# Nanobody substitutions against ribosomal protein uS17

The target is small ribosomal subunit protein uS17 from *Treponema denticola*.

Target: METTENTKKIGKREFVGIVTSDKMNKTIVVEVRTKKLHKLYKKYVSSSKKYKAHDEENTAHIGDTVRIVEHKPISKDKAWMLTEVIERAK

Starting nanobody, numbered sequentially: QVQLQESGGGLVQAGGSLRLSCAASGTISSIFYNGWYRQAPGKERELVAGINSNGNIKYADSVKSRFTISRDNAKNTVYLQMNSLKPEDTAVYYCAAVDYDNYGIMYWGQGTQVTVSS

The predicted pose of the binder on its target:
Amino acid sequence: METTENTKKIGKREFVGIVTSDKMNKTIVVEVRTKKLHKLYKKYVSSSKKYKAHDEENTAHIGDTVRIVEHKPISKDKAWMLTEVIERAK
Amino acid sequence: QVQLQESGGGLVQAGGSLRLSCAASGTISSIFYNGWYRQAPGKERELVAGINSNGNIKYADSVKSRFTISRDNAKNTVYLQMNSLKPEDTAVYYCAAVDYDNYGIMYWGQGTQVTVSS
């Protein structure tokens, strides 16, 4: 009856990515890399995009793998919030 | 693509135990993180336990010492042993995975219901 989809009814969008900048107070830049099926030549291609996310406690640092969630913009460029540090950089 | 399937949920009396399993299939060789999350009615989904590929483990404070996460690499299965269960542990439990080749996606299972009665 229901389809077996892994992301159904999760709510706000979320991404996992790598912190590429922690220079700003309470703000990190997270690079998110995804694969998309290219319909024309039917193969997956990688794309990446950077997001500014709020990090209230300055807990994430360059190289960390983090989870960010969508929220209303705190500032012009900052519409994401750090929710979890999945793995620290080595 | 990674597919995750949870099992082992059910109804249990307070003080009891359950063991959840999460079997992974598909392109699983680059998974570096597995986690268990839960969502009770009217609440946001929260981390319960996580394990990375080098064996580092993390737990939510509310489940420390009662829950144990483990991974059987031969079976591509992650377990959550839940002991001393309390009514507040009642939730849908989801397993999750992240792989190095596709950081933008956290893969999720369909969830398994755990209900703890007093």
């Amino acid at each position: 009856m229901e389809t077996t989809e892994n992301t159904k009814k999760i709510g706000k969008r979320e991404f996992v990515g790598i912190v590429t900048s922690d220079k700003m107070n309470k703000t990190i830049v997270v690079e998110v890399r995804t694969k998309k099926l290219h319909k024309l030549y039917k193969k997956y291609v990688s794309s990446s995009k950077k997001y500014k996310a709020h990090d209230e406690e300055n807990t994430a640092h360059i190289g960390d793998t983090v989870r960010i969630v969508e929220h209303k913009p705190i500032s012009k460029d900052k519409a994401w919030m750090l929710t979890e540090v999945i793995e620290r950089a080595k | 693509q990674v597919q995750l399937q949870e099992s082992g949920g059910g109804l249990v009396q307070a003080g009891g135990s359950l063991r959840l399993s999460c079997a992974a299939s598909g392109t699983i060789s680059s998974i570096f993180y597995n986690g268990w999350y839960r969502q009770a009615p009217g609440k946001e989904r929260e981390l319960v336990a996580g394990i990375n590929s080098n064996g580092n483990i993390k737990y939510a404070d509310s489940v420390k010492s009662r829950f144990t996460i483990s991974r059987d690499n031969a079976k591509n299965t992650v377990y959550l042993q839940m002991n001393s269960l309390k009514p507040e542990d009642t939730a849908v439990y989801y397993c999750a995975a992240v792989d190095y080749d596709n950081y933008g996606i956290m893969y999720w299972g369909q969830g398994t219901q755990v209900t703890v009665s007093s």

All structures and outcomes here come from computation, not experiment.

## F32I, Y33R, Y100F

In the binder's CDR1, F32 rests against the target's T65 and E87, while Y33 hydrogen-bonds to E84 and touches I86. In CDR3, Y100 makes a backbone hydrogen bond to target R33. Built from the starting design, this candidate is the weaker predicted binder.

It has no reliable pose. Phenylalanine could keep a backbone bond at 100, so I suspect the CDR1 substitutions more.

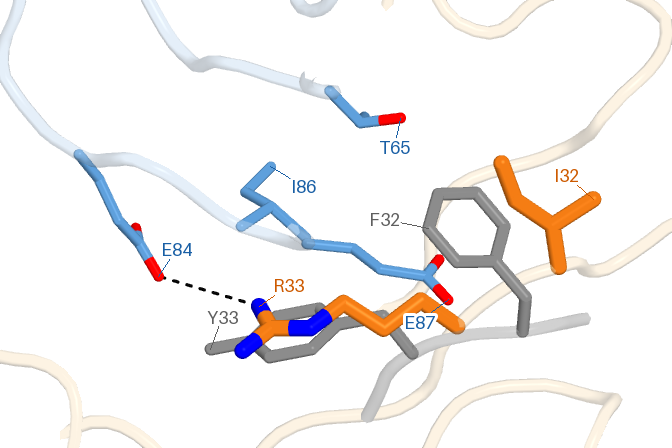
Binder Y33R and F32I near target T65, E84, I86 and E87, with old side chains gray, new ones orange and target residues blue. Dashes in these pictures mark polar contacts in a single prediction; the text follows the consensus of the predictions, so the two can differ.

## I57A, K58I, I105T

Binder I57 and I105 have no consistent contacts, but K58 in CDR2 forms a salt bridge with target E84 and hydrogen-bonds to the V85 backbone. This candidate likely ranks below the incumbent, still the starting design.

Its placement is uncertain. Isoleucine can make neither of lysine's polar interactions, a plausible cause.

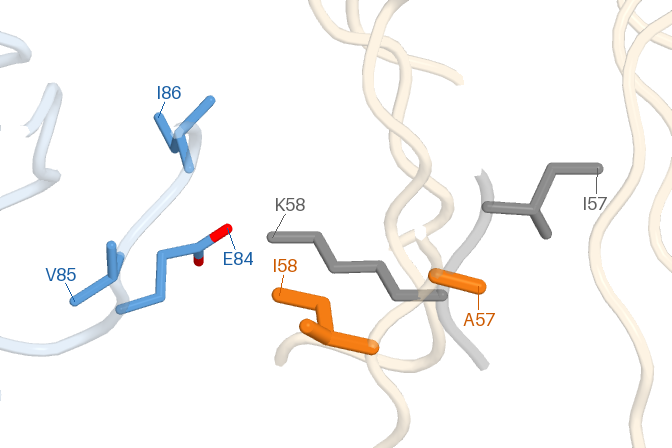
K58I and I57A near target E84, V85 and I86.

## K58R, Y103P, I105Y, M106F

Binder K58 holds target E84 and V85. In CDR3, Y103 pairs backbones with V16 and R33 and touches V16 and I18, I105 has no regular partner, and M106 lies against V16 and R67. Predicted binding improves greatly, making this the incumbent.

R58 keeps both lysine interactions. P103 only grazes the target, but binder G104 now pairs with V16 as well as R33. Y105 gains F15 and T34, F106 adds I86, and binder N54 picks up a hydrogen bond to E87. The two aromatic rings probably cover the target's strands better, though credit belongs to the whole set.

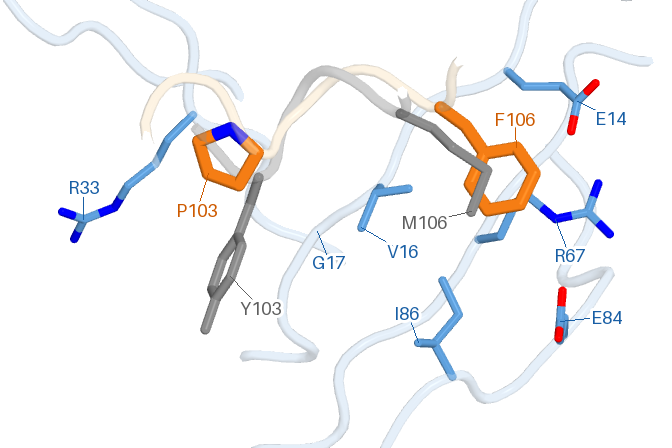
M106F and Y103P near target V16, R33, R67 and I86.

## N102Q

Binder N102 in CDR3 touches target T34 and hydrogen-bonds to the K35 backbone. With glutamine, computed binding stays about level, and the incumbent is retained.

Q102 merely brushes K35, suggesting that asparagine's hydrogen bond is dispensable.

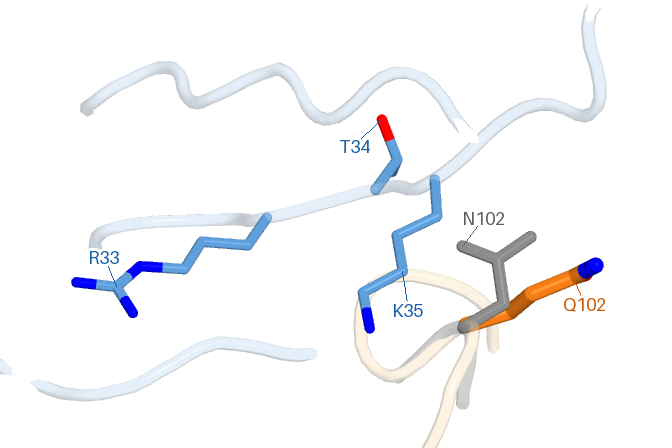
N102Q beside target R33, T34 and K35.

## N102K, P103I, F106Y

Binder N102 contacts target T34 and K35, P103 skims V16 and R33, and F106 covers V16, R67 and I86. These substitutions appear to impair predicted binding severely.

No convincing pose emerges. Lysine near K35 may be repelled, isoleucine may loosen the loop, and tyrosine may push a hydroxyl into a largely nonpolar contact.

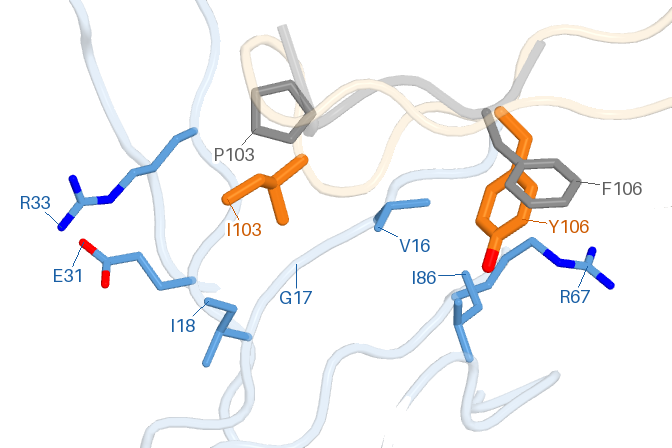
F106Y and P103I, overlaid on the earlier pose, near target V16, R33, R67 and I86.

## F32I, R58V, G104Y, Y105R

Binder F32 touches target T65 and E87, R58 holds E84 and V85, G104 pairs with the V16 and R33 backbones, and Y105 lies on F15 and T34. This candidate is a far weaker predicted binder than the incumbent.

The model cannot place it reliably. Valine gives up the salt bridge, while a ring at 104 could obstruct the close approach that backbone pairing needs.

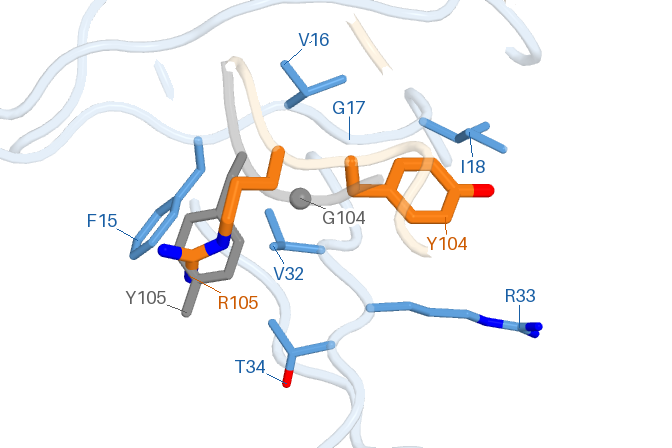
G104Y and Y105R near target F15, V16, R33 and T34.

## Y33T, N52D, G104L

In the incumbent, Y33 touches target I86, N52 in CDR2 grazes I86 and E87, and G104 pairs with V16 and R33. The candidate likely ranks far below it.

The pose shifts. L104 leans on V16, G17 and I18 without the backbone bonds, T33 loses I86, and D52 puts negative charge against E87. Binder S53 and Y100 gain hydrogen bonds to E87, but the F32–T65, N102–K35 and Y105–F15 contacts go. Crowding at 104 and repulsion at 52 could both contribute.

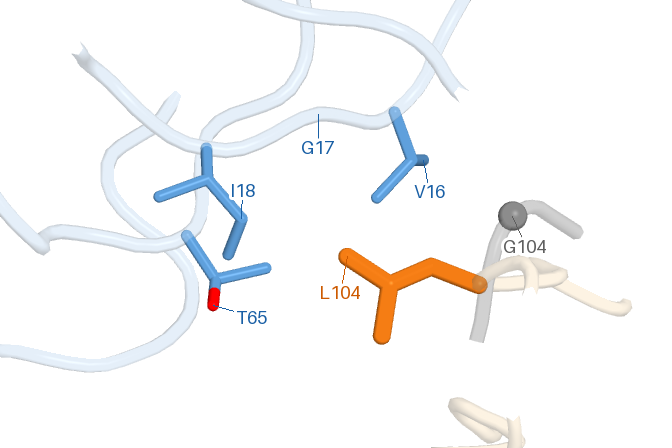
G104L near target V16, G17 and I18, with the old binder overlaid on the new pose.

## N54R

Binder N54 in CDR2 hydrogen-bonds to target E87. Modelled binding improves with arginine, and this candidate becomes the incumbent.

R54 forms a salt bridge with E87. Binder N52 also gains a hydrogen bond to E87, and R58 settles against I86. The benefit could come from charge, a longer side chain or better seating of the loop.

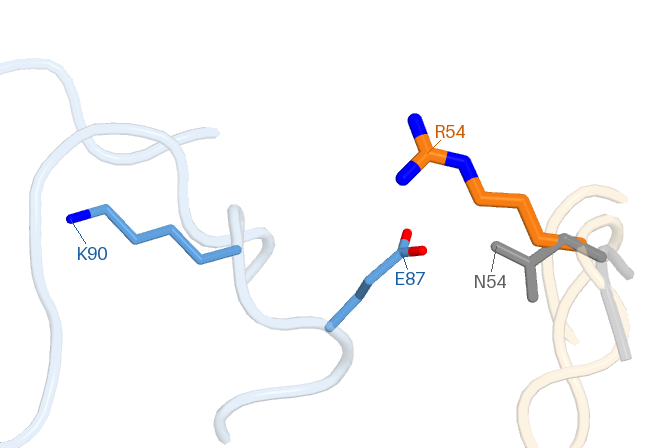
N54R near target E87 and K90.

## I31L, F32S, V98I

Binder I31 has no persistent contact, F32 touches target T65, and V98 in CDR3 touches V16. Predicted binding rises, and all three substitutions carry forward.

Neither L31 nor S32 holds the target, so the ring at 32 is evidently expendable. I98 reaches both V16 and I86. Its extra carbon may fill space between these hydrophobic residues, though it is not tested alone.

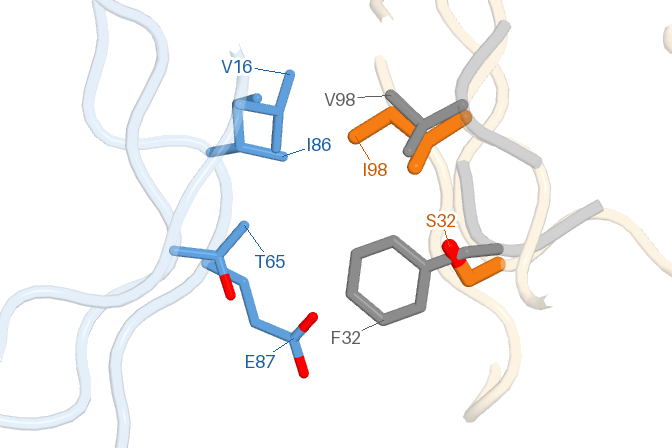
V98I and F32S near target V16, T65, I86 and E87.

## Y33R, R54I, I98L, G104S

Binder Y33 touches target I86, R54 pairs with E87, I98 spans V16 and I86, and G104 bonds to the V16 and R33 backbones. These substitutions appear to damage predicted binding badly.

No dependable pose remains. Even serine may crowd position 104, but arginine beside hydrophobic I86 is also suspect, and the other two changes may contribute.

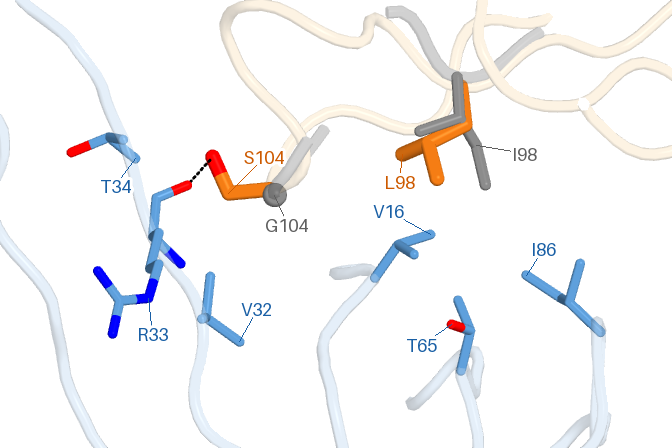
G104S and I98L near target V16, R33 and I86.

## R54Y

Binder R54 makes the salt bridge to target E87. The tyrosine candidate is predicted to be neither clearly stronger nor weaker, so arginine stays.

Y54 hardly reaches E87, which argues against charge alone explaining arginine's earlier gain. Both residues are larger than asparagine, but the contacts do not explain the tie.

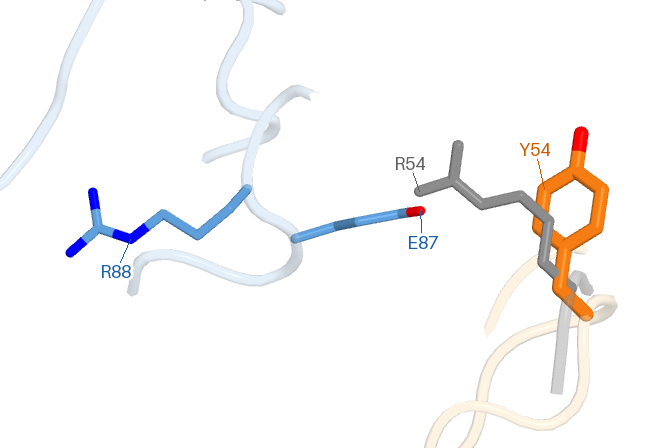
R54Y near target E87 and R88.

## N102V, Y105K, F106L

Binder N102 contacts target T34 and K35, Y105 covers F15 and T34, and F106 covers V16, R67 and I86. This candidate likely ranks far below the incumbent.

V102 loses contact, K105 only skims V16, and L106 retains just R67. Since the bond at 102 seemed dispensable, losing the aromatic packing is the likelier cause.

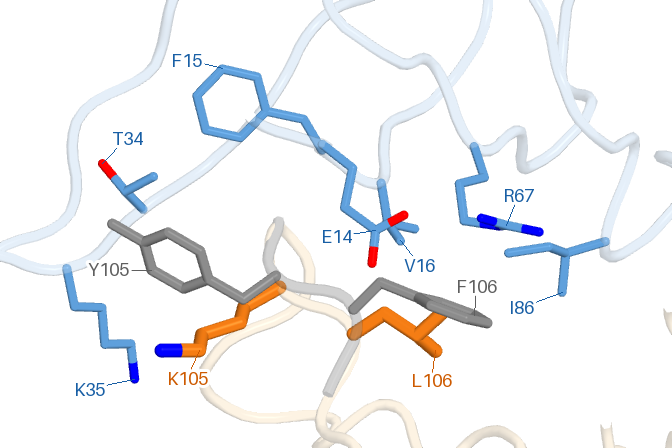
F106L and Y105K near target F15, V16, T34, R67 and I86.

## R54H, I98M, F106Q

Binder R54 pairs with target E87, while I98 and F106 share V16 and I86, with F106 also touching R67. Computed binding deteriorates sharply.

The pose is unresolved. Polar glutamine and flexible methionine may cover the hydrophobic patch poorly, and histidine's effect cannot be separated from theirs.

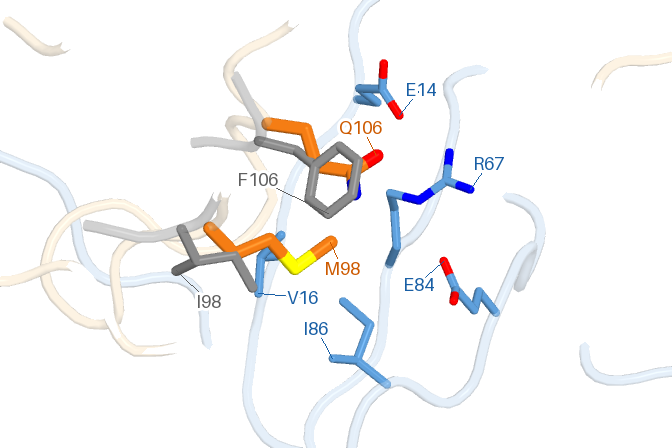
F106Q and I98M, overlaid on the earlier pose, near target V16, R67 and I86.

## Y33F

Binder Y33 rests against target I86. Without its hydroxyl, predicted binding drops.

F33 still touches I86, so the contacts do not explain the loss. The hydroxyl bonded to E84 in the starting design and may retain some polar role.

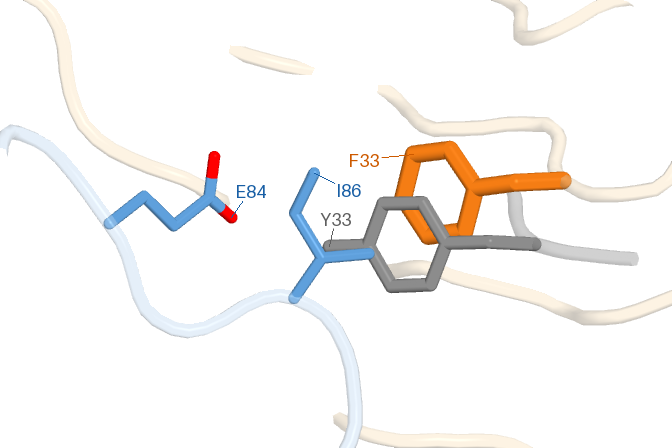
Y33F beside target E84 and I86.

## R54N, R58K, Y105T, F106M

Binder R54 pairs with target E87, and R58 engages E84, V85 and I86. Y105 and F106 cover F15, T34, V16, R67 and I86. Together, the substitutions appear to weaken predicted binding greatly.

No trustworthy pose results. Three positions revert to their starting residues, including the reversal of the beneficial N54R, and both rings disappear, so the losses probably accumulate.

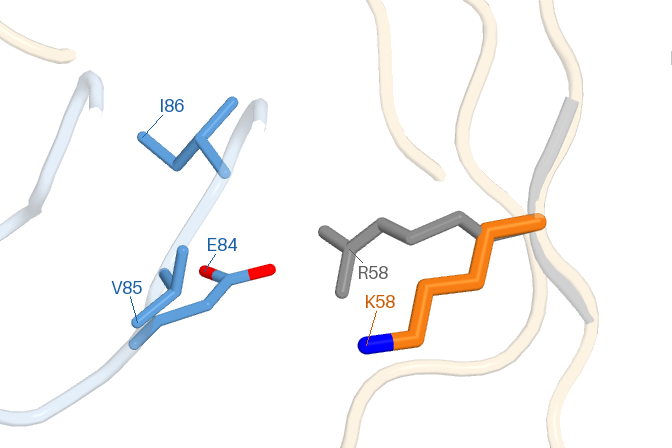
R58K, overlaid on the earlier pose, near target E84, V85 and I86.

## Y33L, D101E, G104F

Binder Y33 touches target I86, D101 in CDR3 grazes K35, and G104 pairs with V16 and R33. This candidate is by far the weaker predicted binder, so the incumbent stands.

Its position is uncertain. Phenylalanine could block backbone pairing, although Y33 is also sensitive to change.

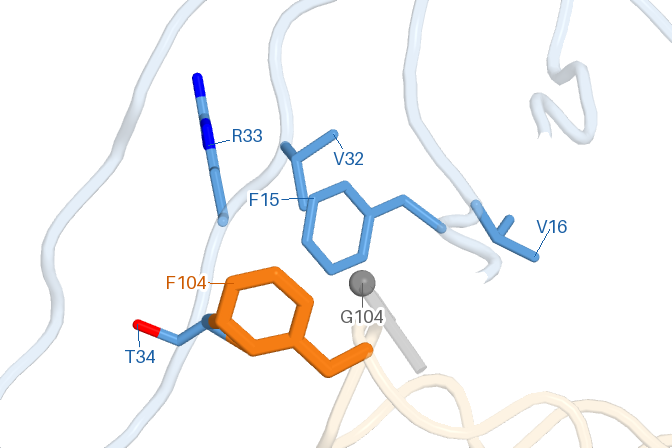
G104F near target F15, V16, R33 and T34.

## The resulting design and the target's preferences

The best design carries I31L, F32S, N54R, K58R, V98I, Y103P, I105Y and M106F. It is predicted to bind far better than the start, with a confidently modelled interface.

Final sequence: QVQLQESGGGLVQAGGSLRLSCAASGTISSLSYNGWYRQAPGKERELVAGINSRGNIRYADSVKSRFTISRDNAKNTVYLQMNSLKPEDTAVYYCAAIDYDNPGYFYWGQGTQVTVSS

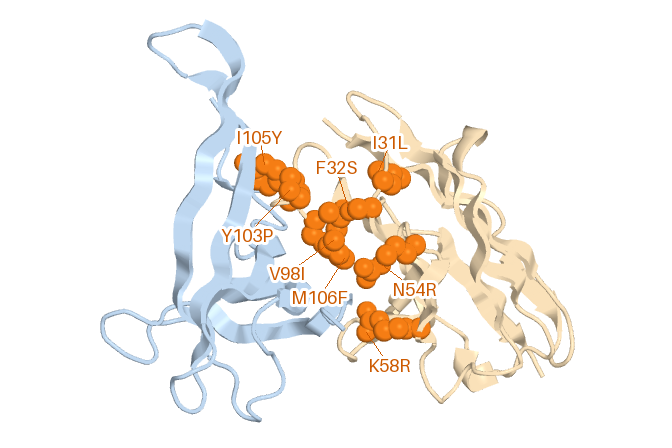
The final complex, with the target pale blue, the binder pale orange and changed side chains as orange spheres.

The predictions favor hydrophobic coverage of target V16 and I86 by binder I98 and F106, with an aromatic Y105 over F15 and T34. They favor glycine at 104 for backbone pairing with V16 and R33. Every candidate replacing it fares far worse, though none changes it alone.

Around that core, the favored design meets the target's glutamates with positive charges and hydrogen-bond donors: R58 and framework Y37 at E84, N52 and R54 at E87, and framework W108 at E14. Position 33 prefers tyrosine over phenylalanine, while 54 tolerates tyrosine and 102 tolerates glutamine.

Judging from the combined substitutions, the predictions argue against any side chain at 104, smaller or more polar residues at 105 and 106, losing the positive charge at 58, and placing an acid beside E87.